Client: The target is the excreted virulence factor EspC from Micrococcus terreus, possibly just one domain of it: MPTINYQAVFTFLDRVDPVVLDMPEDKVAVEDAVADLKLAFGTTACAGRTESAGADNLGPALMDVIVQCENLAAGTREAATHWQAGDREMAVRAESQAVE

The starting design is a 63-residue minibinder: MSFVKKAKKIVKKGLSLFKPNKDKEETEELSDEVVEDLKELRKDMREQGLEDFLKIVLGEDDN

Predicted starting complex, target first:
């Protein structure tokens, strides 16, 4: 007998997918705000620091978060699909990959 | 960036849904919590991301 509540997991996926799918738009909005901030700083040293911090710190952090969330959604879906088909060995492997 | 740590915690919480023998009430509670945490994370990415960013630009290296 499976010990996983497939209905709850699939409901979770249906609720998570639209949230995660919209995250790249959040990244774009933040990057647009950074560009606006750079323009507001004009020719000051802060304009250069704004550009560098956006490219070196903020952008990579936003992408890292998006990738982690996408991996959660995709790994959860793959694992649930394999459990539903009775393939425990594949489901365990897919779950491990979602953590990465 | 503080939202990166929050994202890692949320992902770990969501993955706990796959643990065997988790009861139905606990699974539903975790699912609701994770979905709400992700919505809050999106808000944090937009709002706290810019606040943390401004601290880097304006405050900590100036002087």
């Amino acid at each position: 007998m499976p010990t996983i509540n497939y209905q709850a997991v699939f409901t979770f996926l249906d609720r998570v997918d639209p949230v995660v799918l919209d995250m790249p738009e959040d990244k774009v909005a933040v990057e647009d705000a950074v560009a606006d901030l750079k323009l507001a700083f004009g020719t000051t040293a802060c304009a250069g620091r704004t550009e560098s911090a956006g490219a070196d710190n903020l952008g990579p952090a936003l992408m890292d978060v998006i990738v982690q969330c996408e991996n959660l959604a995709a790994g959860t879906r793959e694992a649930a699909t394999h459990w539903q088909a009775g393939d425990r060995e594949m489901a365990v492997r897919a779950e491990s990959q979602a953590v990465e | 960036m503080s939202f990166v740590k929050k994202a890692k915690k949320i992902v770990k919480k969501g993955l706990s849904l796959f643990k065997p023998n988790k009861d139905k009430e606990e699974t539903e509670e975790l699912s609701d919590e994770v979905v709400e945490d992700l919505k809050e994370l999106r808000k944090d990415m937009r709002e706290q991301g810019l606040e943390d960013f401004l601290k880097i630009v304006l405050g900590e290296d100036d002087n």

Where does it sit?

Consultant: Its two helices lie along a largely hydrophobic, helical face of the target. The first covers target Leu58, Val65, Leu72 and Ala79. The second runs from target Phe12 to Phe41, forming salt bridges with Arg15, Asp22 and Asp26. All structures and binding effects here are computed, not measured.

Client: Is binding worse or better with K8T in the binder?

Consultant: Neither; it is predicted to be unchanged. Binder Lys8 grazes target Gln68, and threonine hydrogen-bonds to it without evident benefit. The starting design remains the running best.

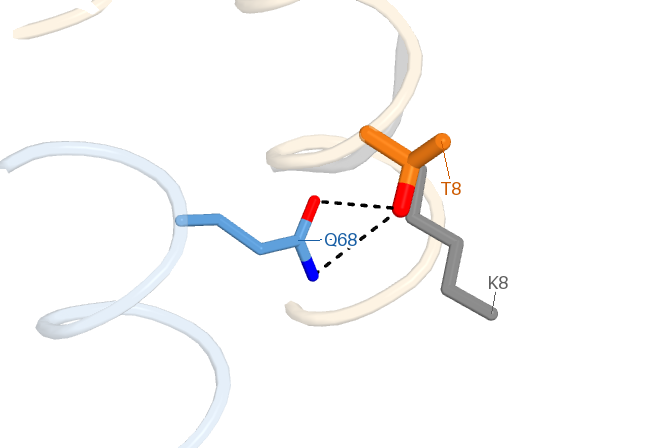
K8T beside target Gln68, with the old side chain gray, the new one orange and target residues blue. These views use one predicted model apiece and draw its polar contacts as dashes; the text counts only contacts that most of the models share.

Client: Verdict on V4I+K8S+F18K+S31L?

Consultant: Predicted to be detrimental. The mutant has no reliable placement, so its contacts are unknown. One suspect is binder Phe18, whose ring lies against target Val9, Thr76 and Ala79, a mostly nonpolar patch ill suited to lysine's charge.

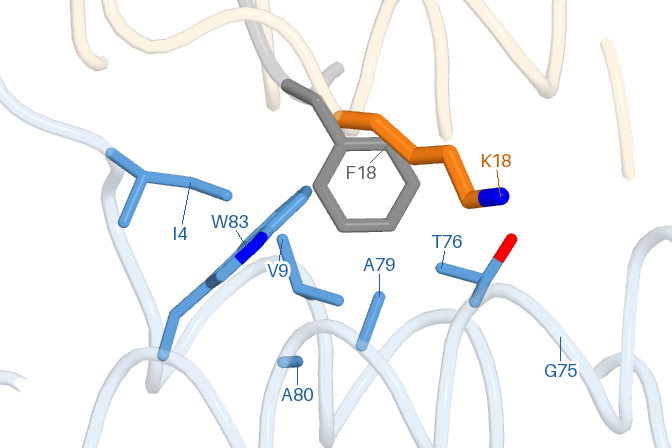
F18K with target Val9, Thr76, Ala79 and Trp83.

Client: What does V4A+G14A+L17E do to affinity?

Consultant: It lowers predicted affinity sharply, again without a dependable pose. Alanine would cover less of target Ala61 and Val65 than binder Val4 does, and glutamate would put a charge where binder Leu17 meets target Phe12. Either could contribute.

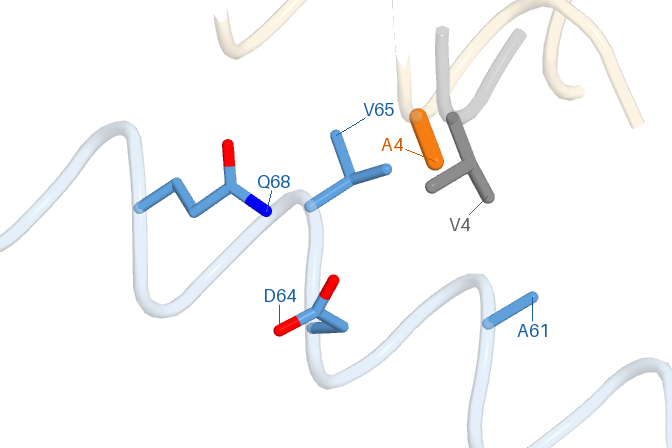
V4A near target Ala61 and Val65.

Client: Is binding lower or higher after F53L?

Consultant: Higher, by prediction, making this the running best. Leucine keeps the ring's contacts with target Val34, Ala53 and Leu58 but gives up Thr50 and Gly54. Binder Pro20 also gains target Pro2. Perhaps the smaller side chain lets the helix seat more comfortably.

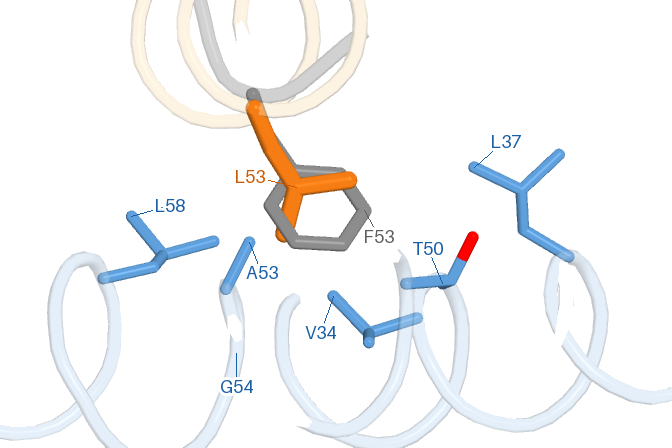
F53L among target Val34, Thr50, Ala53, Gly54 and Leu58.

Client: Would I10L+V11F+L15I outcompete the running best?

Consultant: No, it is expected to lose. Binder Phe11 reaches target Val16, Cys69 and Ala73, but binder Ile15 loses leucine's hold on target Leu72, Ala98 and Val99. Binder Phe3 and Val4 also slip off target Ala61, so the ring may be displacing the helix. Binder position 10 makes no lasting contact either way.

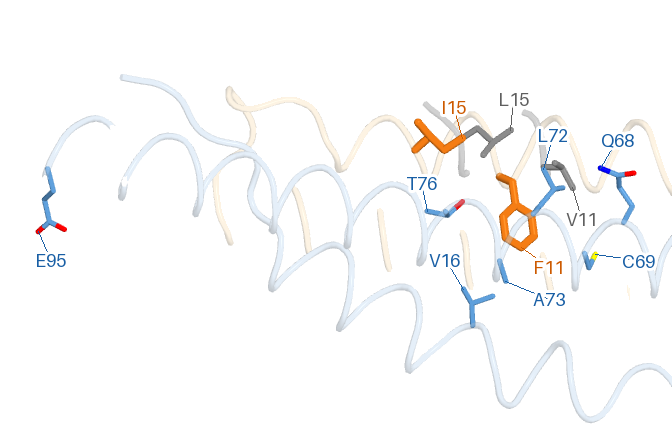
V11F and L15I near target Val16, Cys69, Leu72 and Thr76.

Client: Does N21Q+L38F+L41I weaken binding?

Consultant: No, modelled binding looks unaffected, and the running best stands. Binder Phe38 adds target Cys69 and Leu72 to its Val16 contact, while binder Ile41 loosens on target Val65, so gain and loss may cancel. Binder position 21 still only brushes target Thr3.

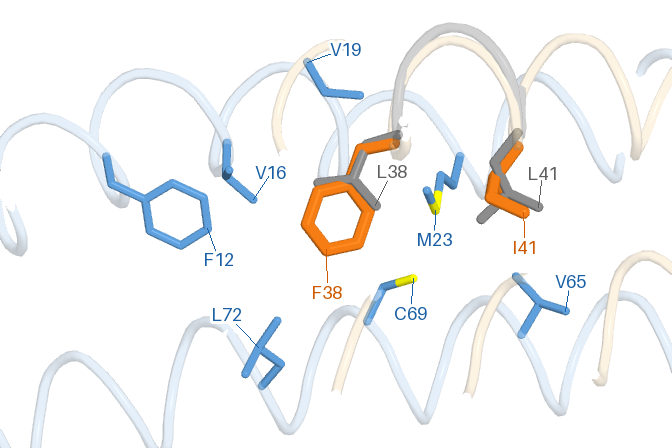
L38F and L41I near target Val16, Val65, Cys69 and Leu72.

Client: Is binding worse or better with G14A+L50Y+L58F?

Consultant: Better in the prediction, and all three carry forward. Binder Ala14 settles against target Leu72. Binder Tyr50 trades target Val30 for Val34 and Leu37, keeping Ala33, and binder Phe58 meets target Phe41. Each plausibly buries more nonpolar surface, though the credit cannot be divided.

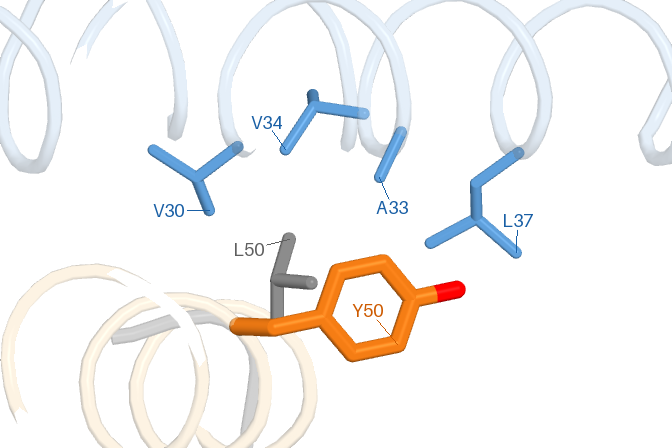
L50Y with target Val30, Ala33, Val34 and Leu37.

Client: Verdict on P20L+R42F+Y50I?

Consultant: Strongly detrimental, as predicted. Binder Arg42 pairs with target Asp22 and Asp26. Phenylalanine touches the nearby target Val19, Val20 and Met23 but forfeits both salt bridges, probably a major cost. Binder Ile50 also loses target Leu37, and binder Leu20 loosens on target Pro2.

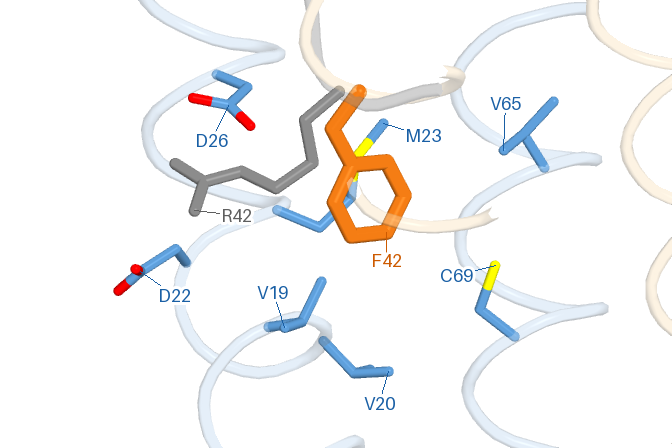
R42F near target Val19, Asp22, Met23 and Asp26.

Client: What does K24E do to affinity?

Consultant: Nothing meaningful; computed affinity holds steady, and the swap is not kept. Either side chain only skims target Asn5, so charge seems to matter little here.

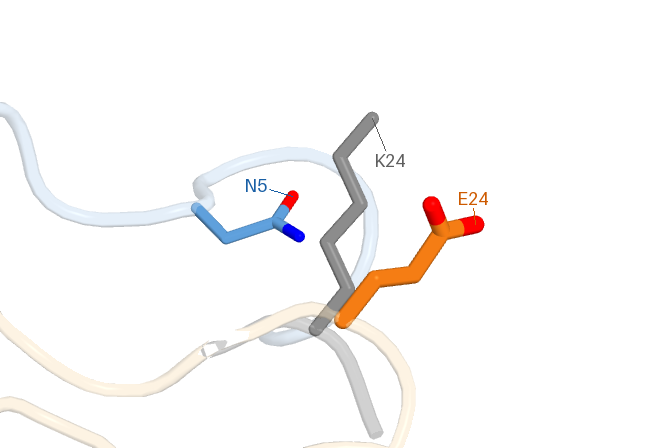
K24E beside target Asn5.

Client: Is binding lower or higher after P20E+K22L+V34I+D37E?

Consultant: Predicted higher, giving a new running best, though the contacts do not clearly explain why. Binder Glu20 and Leu22 merely graze the target's N-terminus, binder Ile34 keeps valine's contact with target Phe12, and binder Glu37 has no regular partner. Elsewhere, binder Val11 gains target Gln68 and Val99, while binder Leu15 gains target Glu95 and loses Leu72.

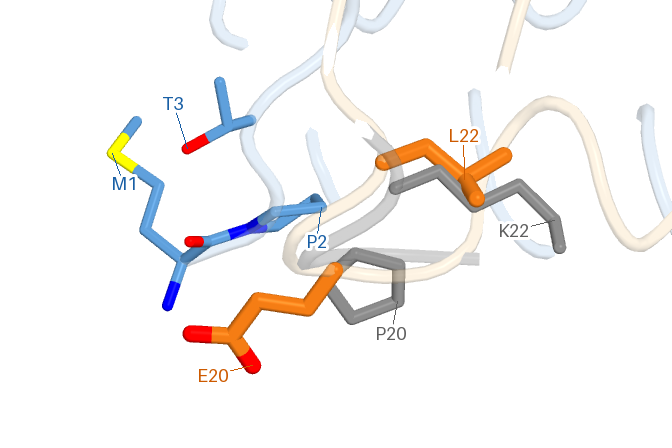
P20E and K22L near target Met1, Pro2 and Thr3.

Client: Would L17Y+F18K+D23G+V35M outcompete the running best?

Consultant: No, it is expected to lose badly. Binder Lys18 forms a salt bridge with target Glu95 but abandons the ring's contacts with Ile4, Thr76, Ala79, Ala80 and Trp83. Binder Tyr17 hydrogen-bonds to target Glu95, yet it and binder Met35 both leave target Phe12. Binder position 23 stays clear of the target. The new polar bonds apparently cannot repay the lost hydrophobic burial.

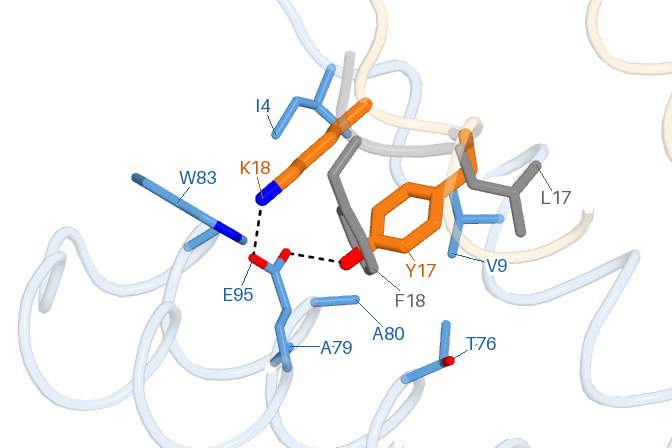
F18K and L17Y near target Ile4, Thr76, Trp83 and Glu95.

Client: Does K24E+Y50L+D61Y weaken binding?

Consultant: Yes, it is predicted to. Binder Leu50 falls back toward target Val30, losing Val34 and Leu37, and binder Tyr61 gives up aspartate's salt bridge with target Arg49. Both are plausible causes. Binder Glu24 loosens on target Asn5, but that swap looked neutral earlier.

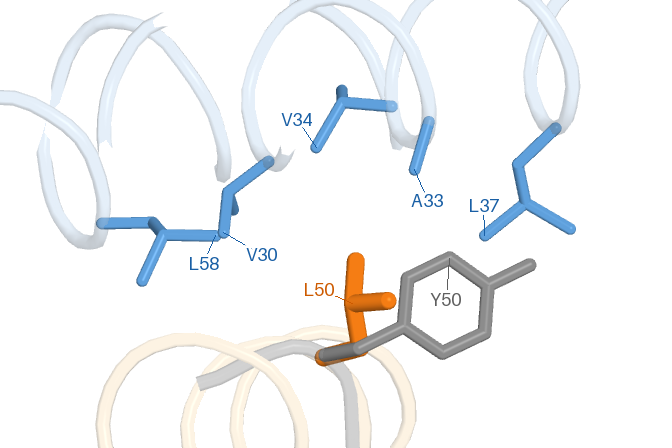
Y50L among target Val30, Ala33, Val34 and Leu37.

Client: Is binding worse or better with L17I+L41K+R46H+D61I?

Consultant: Far worse in the prediction, with no trustworthy pose. The swaps remove the binder's charged partners for target Asp26 at position 46 and target Arg49 at position 61. They also put lysine where leucine covers target Val65, and reshape a contact with target Phe12. Blame cannot be apportioned.

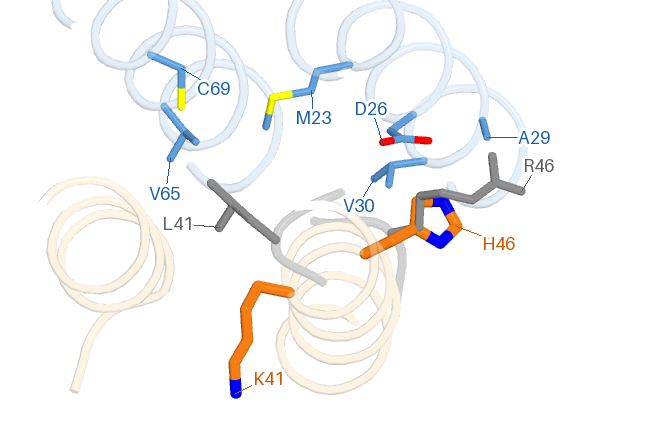
R46H and L41K near target Asp26 and Val65.

Client: Verdict on K24E+K39R+Y50L?

Consultant: Detrimental, by prediction. Binder Arg39 retains target Val19 but brings its positive charge close to target Arg15. Binder Leu50 again loses target Val34 and Leu37. That recurring loss suggests tyrosine matters, although repulsion or the looser contact of binder Glu24 with target Asn5 may contribute.

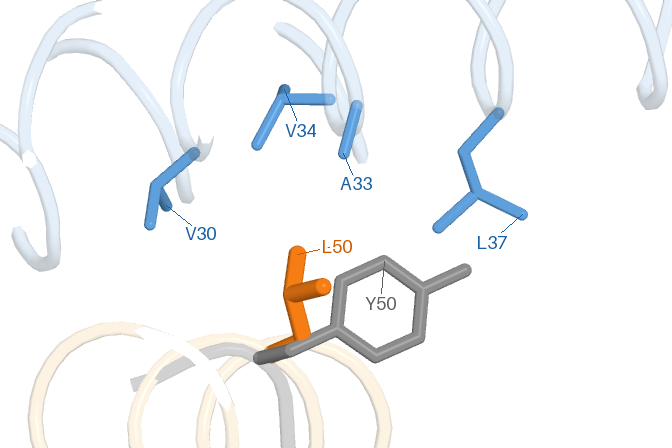
Y50L with target Val30, Ala33, Val34 and Leu37.

Client: What does L15F+E20R+R42E+F58Y do to affinity?

Consultant: It lowers predicted affinity greatly and leaves the pose uncertain. Glutamate at binder position 42 would face target Asp22 and Asp26, turning attraction into repulsion. That is the likeliest cause, but the swaps also change the binder side chains meeting target Val99 and Phe41.

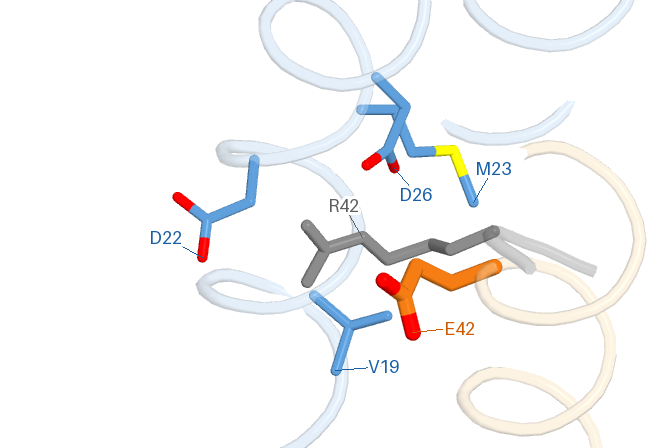
R42E laid onto the earlier design's pose, near target Asp22 and Asp26.

Client: Is binding lower or higher after E20K+Y50L+L53F+F58L?

Consultant: Predicted much lower. Binder Leu50 retains only target Ala33, binder Leu58 scarcely reaches target Phe41, and binder Lys20 drifts from the target's N-terminus. Binder Phe53 touches more of the target than leucine does, including Thr50 and Gly54, but the earlier single swap favors leucine. More contact need not mean a better fit.

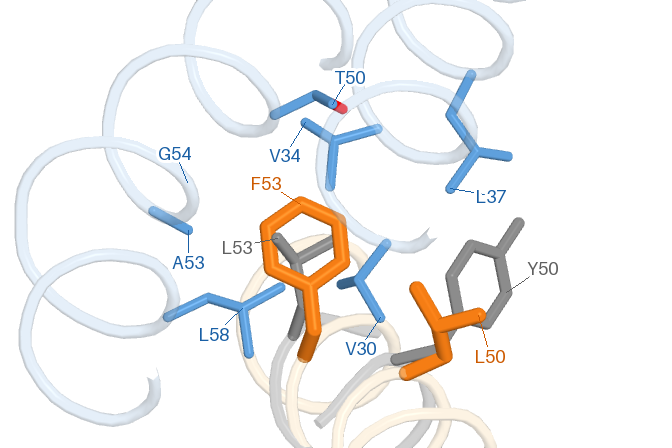
L53F and Y50L near target Val34, Leu37, Thr50 and Gly54.

Client: Which design comes out best overall?

Consultant: The one carrying G14A+P20E+K22L+V34I+D37E+L50Y+F53L+L58F, predicted to bind far better than the start, with a confidently modelled interface: MSFVKKAKKIVKKALSLFKENLDKEETEELSDEIVEELKELRKDMREQGYEDLLKIVFGEDDN

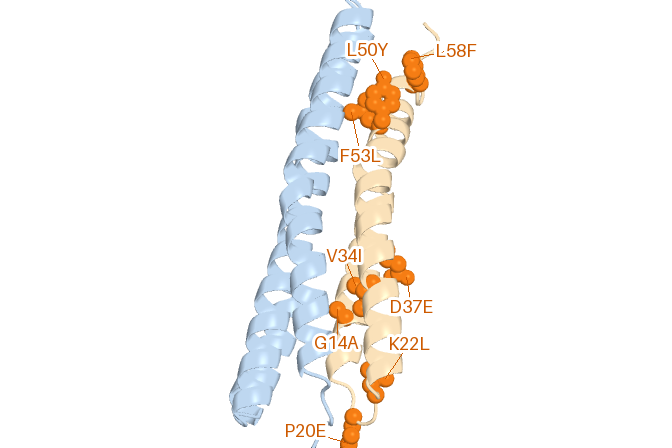
The final complex, target pale blue and binder pale orange, with side chains that differ from the start as orange spheres.

Client: What does this target want from a binder?

Consultant: The predictions favor a long hydrophobic face with matched charges along its edge. On the binder's first helix, that means Phe3, Val4 and Ala7 around target Val65, compact Val11 and Ala14 against target Leu72, Leu17 on target Phe12, and Phe18 in the patch by target Ala79 and Trp83.

On the second helix, they favor nonpolar residues at binder positions 34 and 35 against target Phe12, and at 41 and 45 against target Val65. Further along, binder Tyr50 suits target Val34 and Leu37, binder Leu53 suits target Ala53 and Leu58, and binder Phe58 suits target Phe41. Binder Arg42 and Arg46 answer the target's Asp22 and Asp26 patch, while binder Asp32 and Asp61 pair with target Arg15 and Arg49 respectively.

The predictions disfavor charges at binder positions 17, 18 and 41, losing arginine at 42, shrinking 50, and restoring phenylalanine at 53. Only that last preference rests on an isolated swap; the others are inferred from combined ones.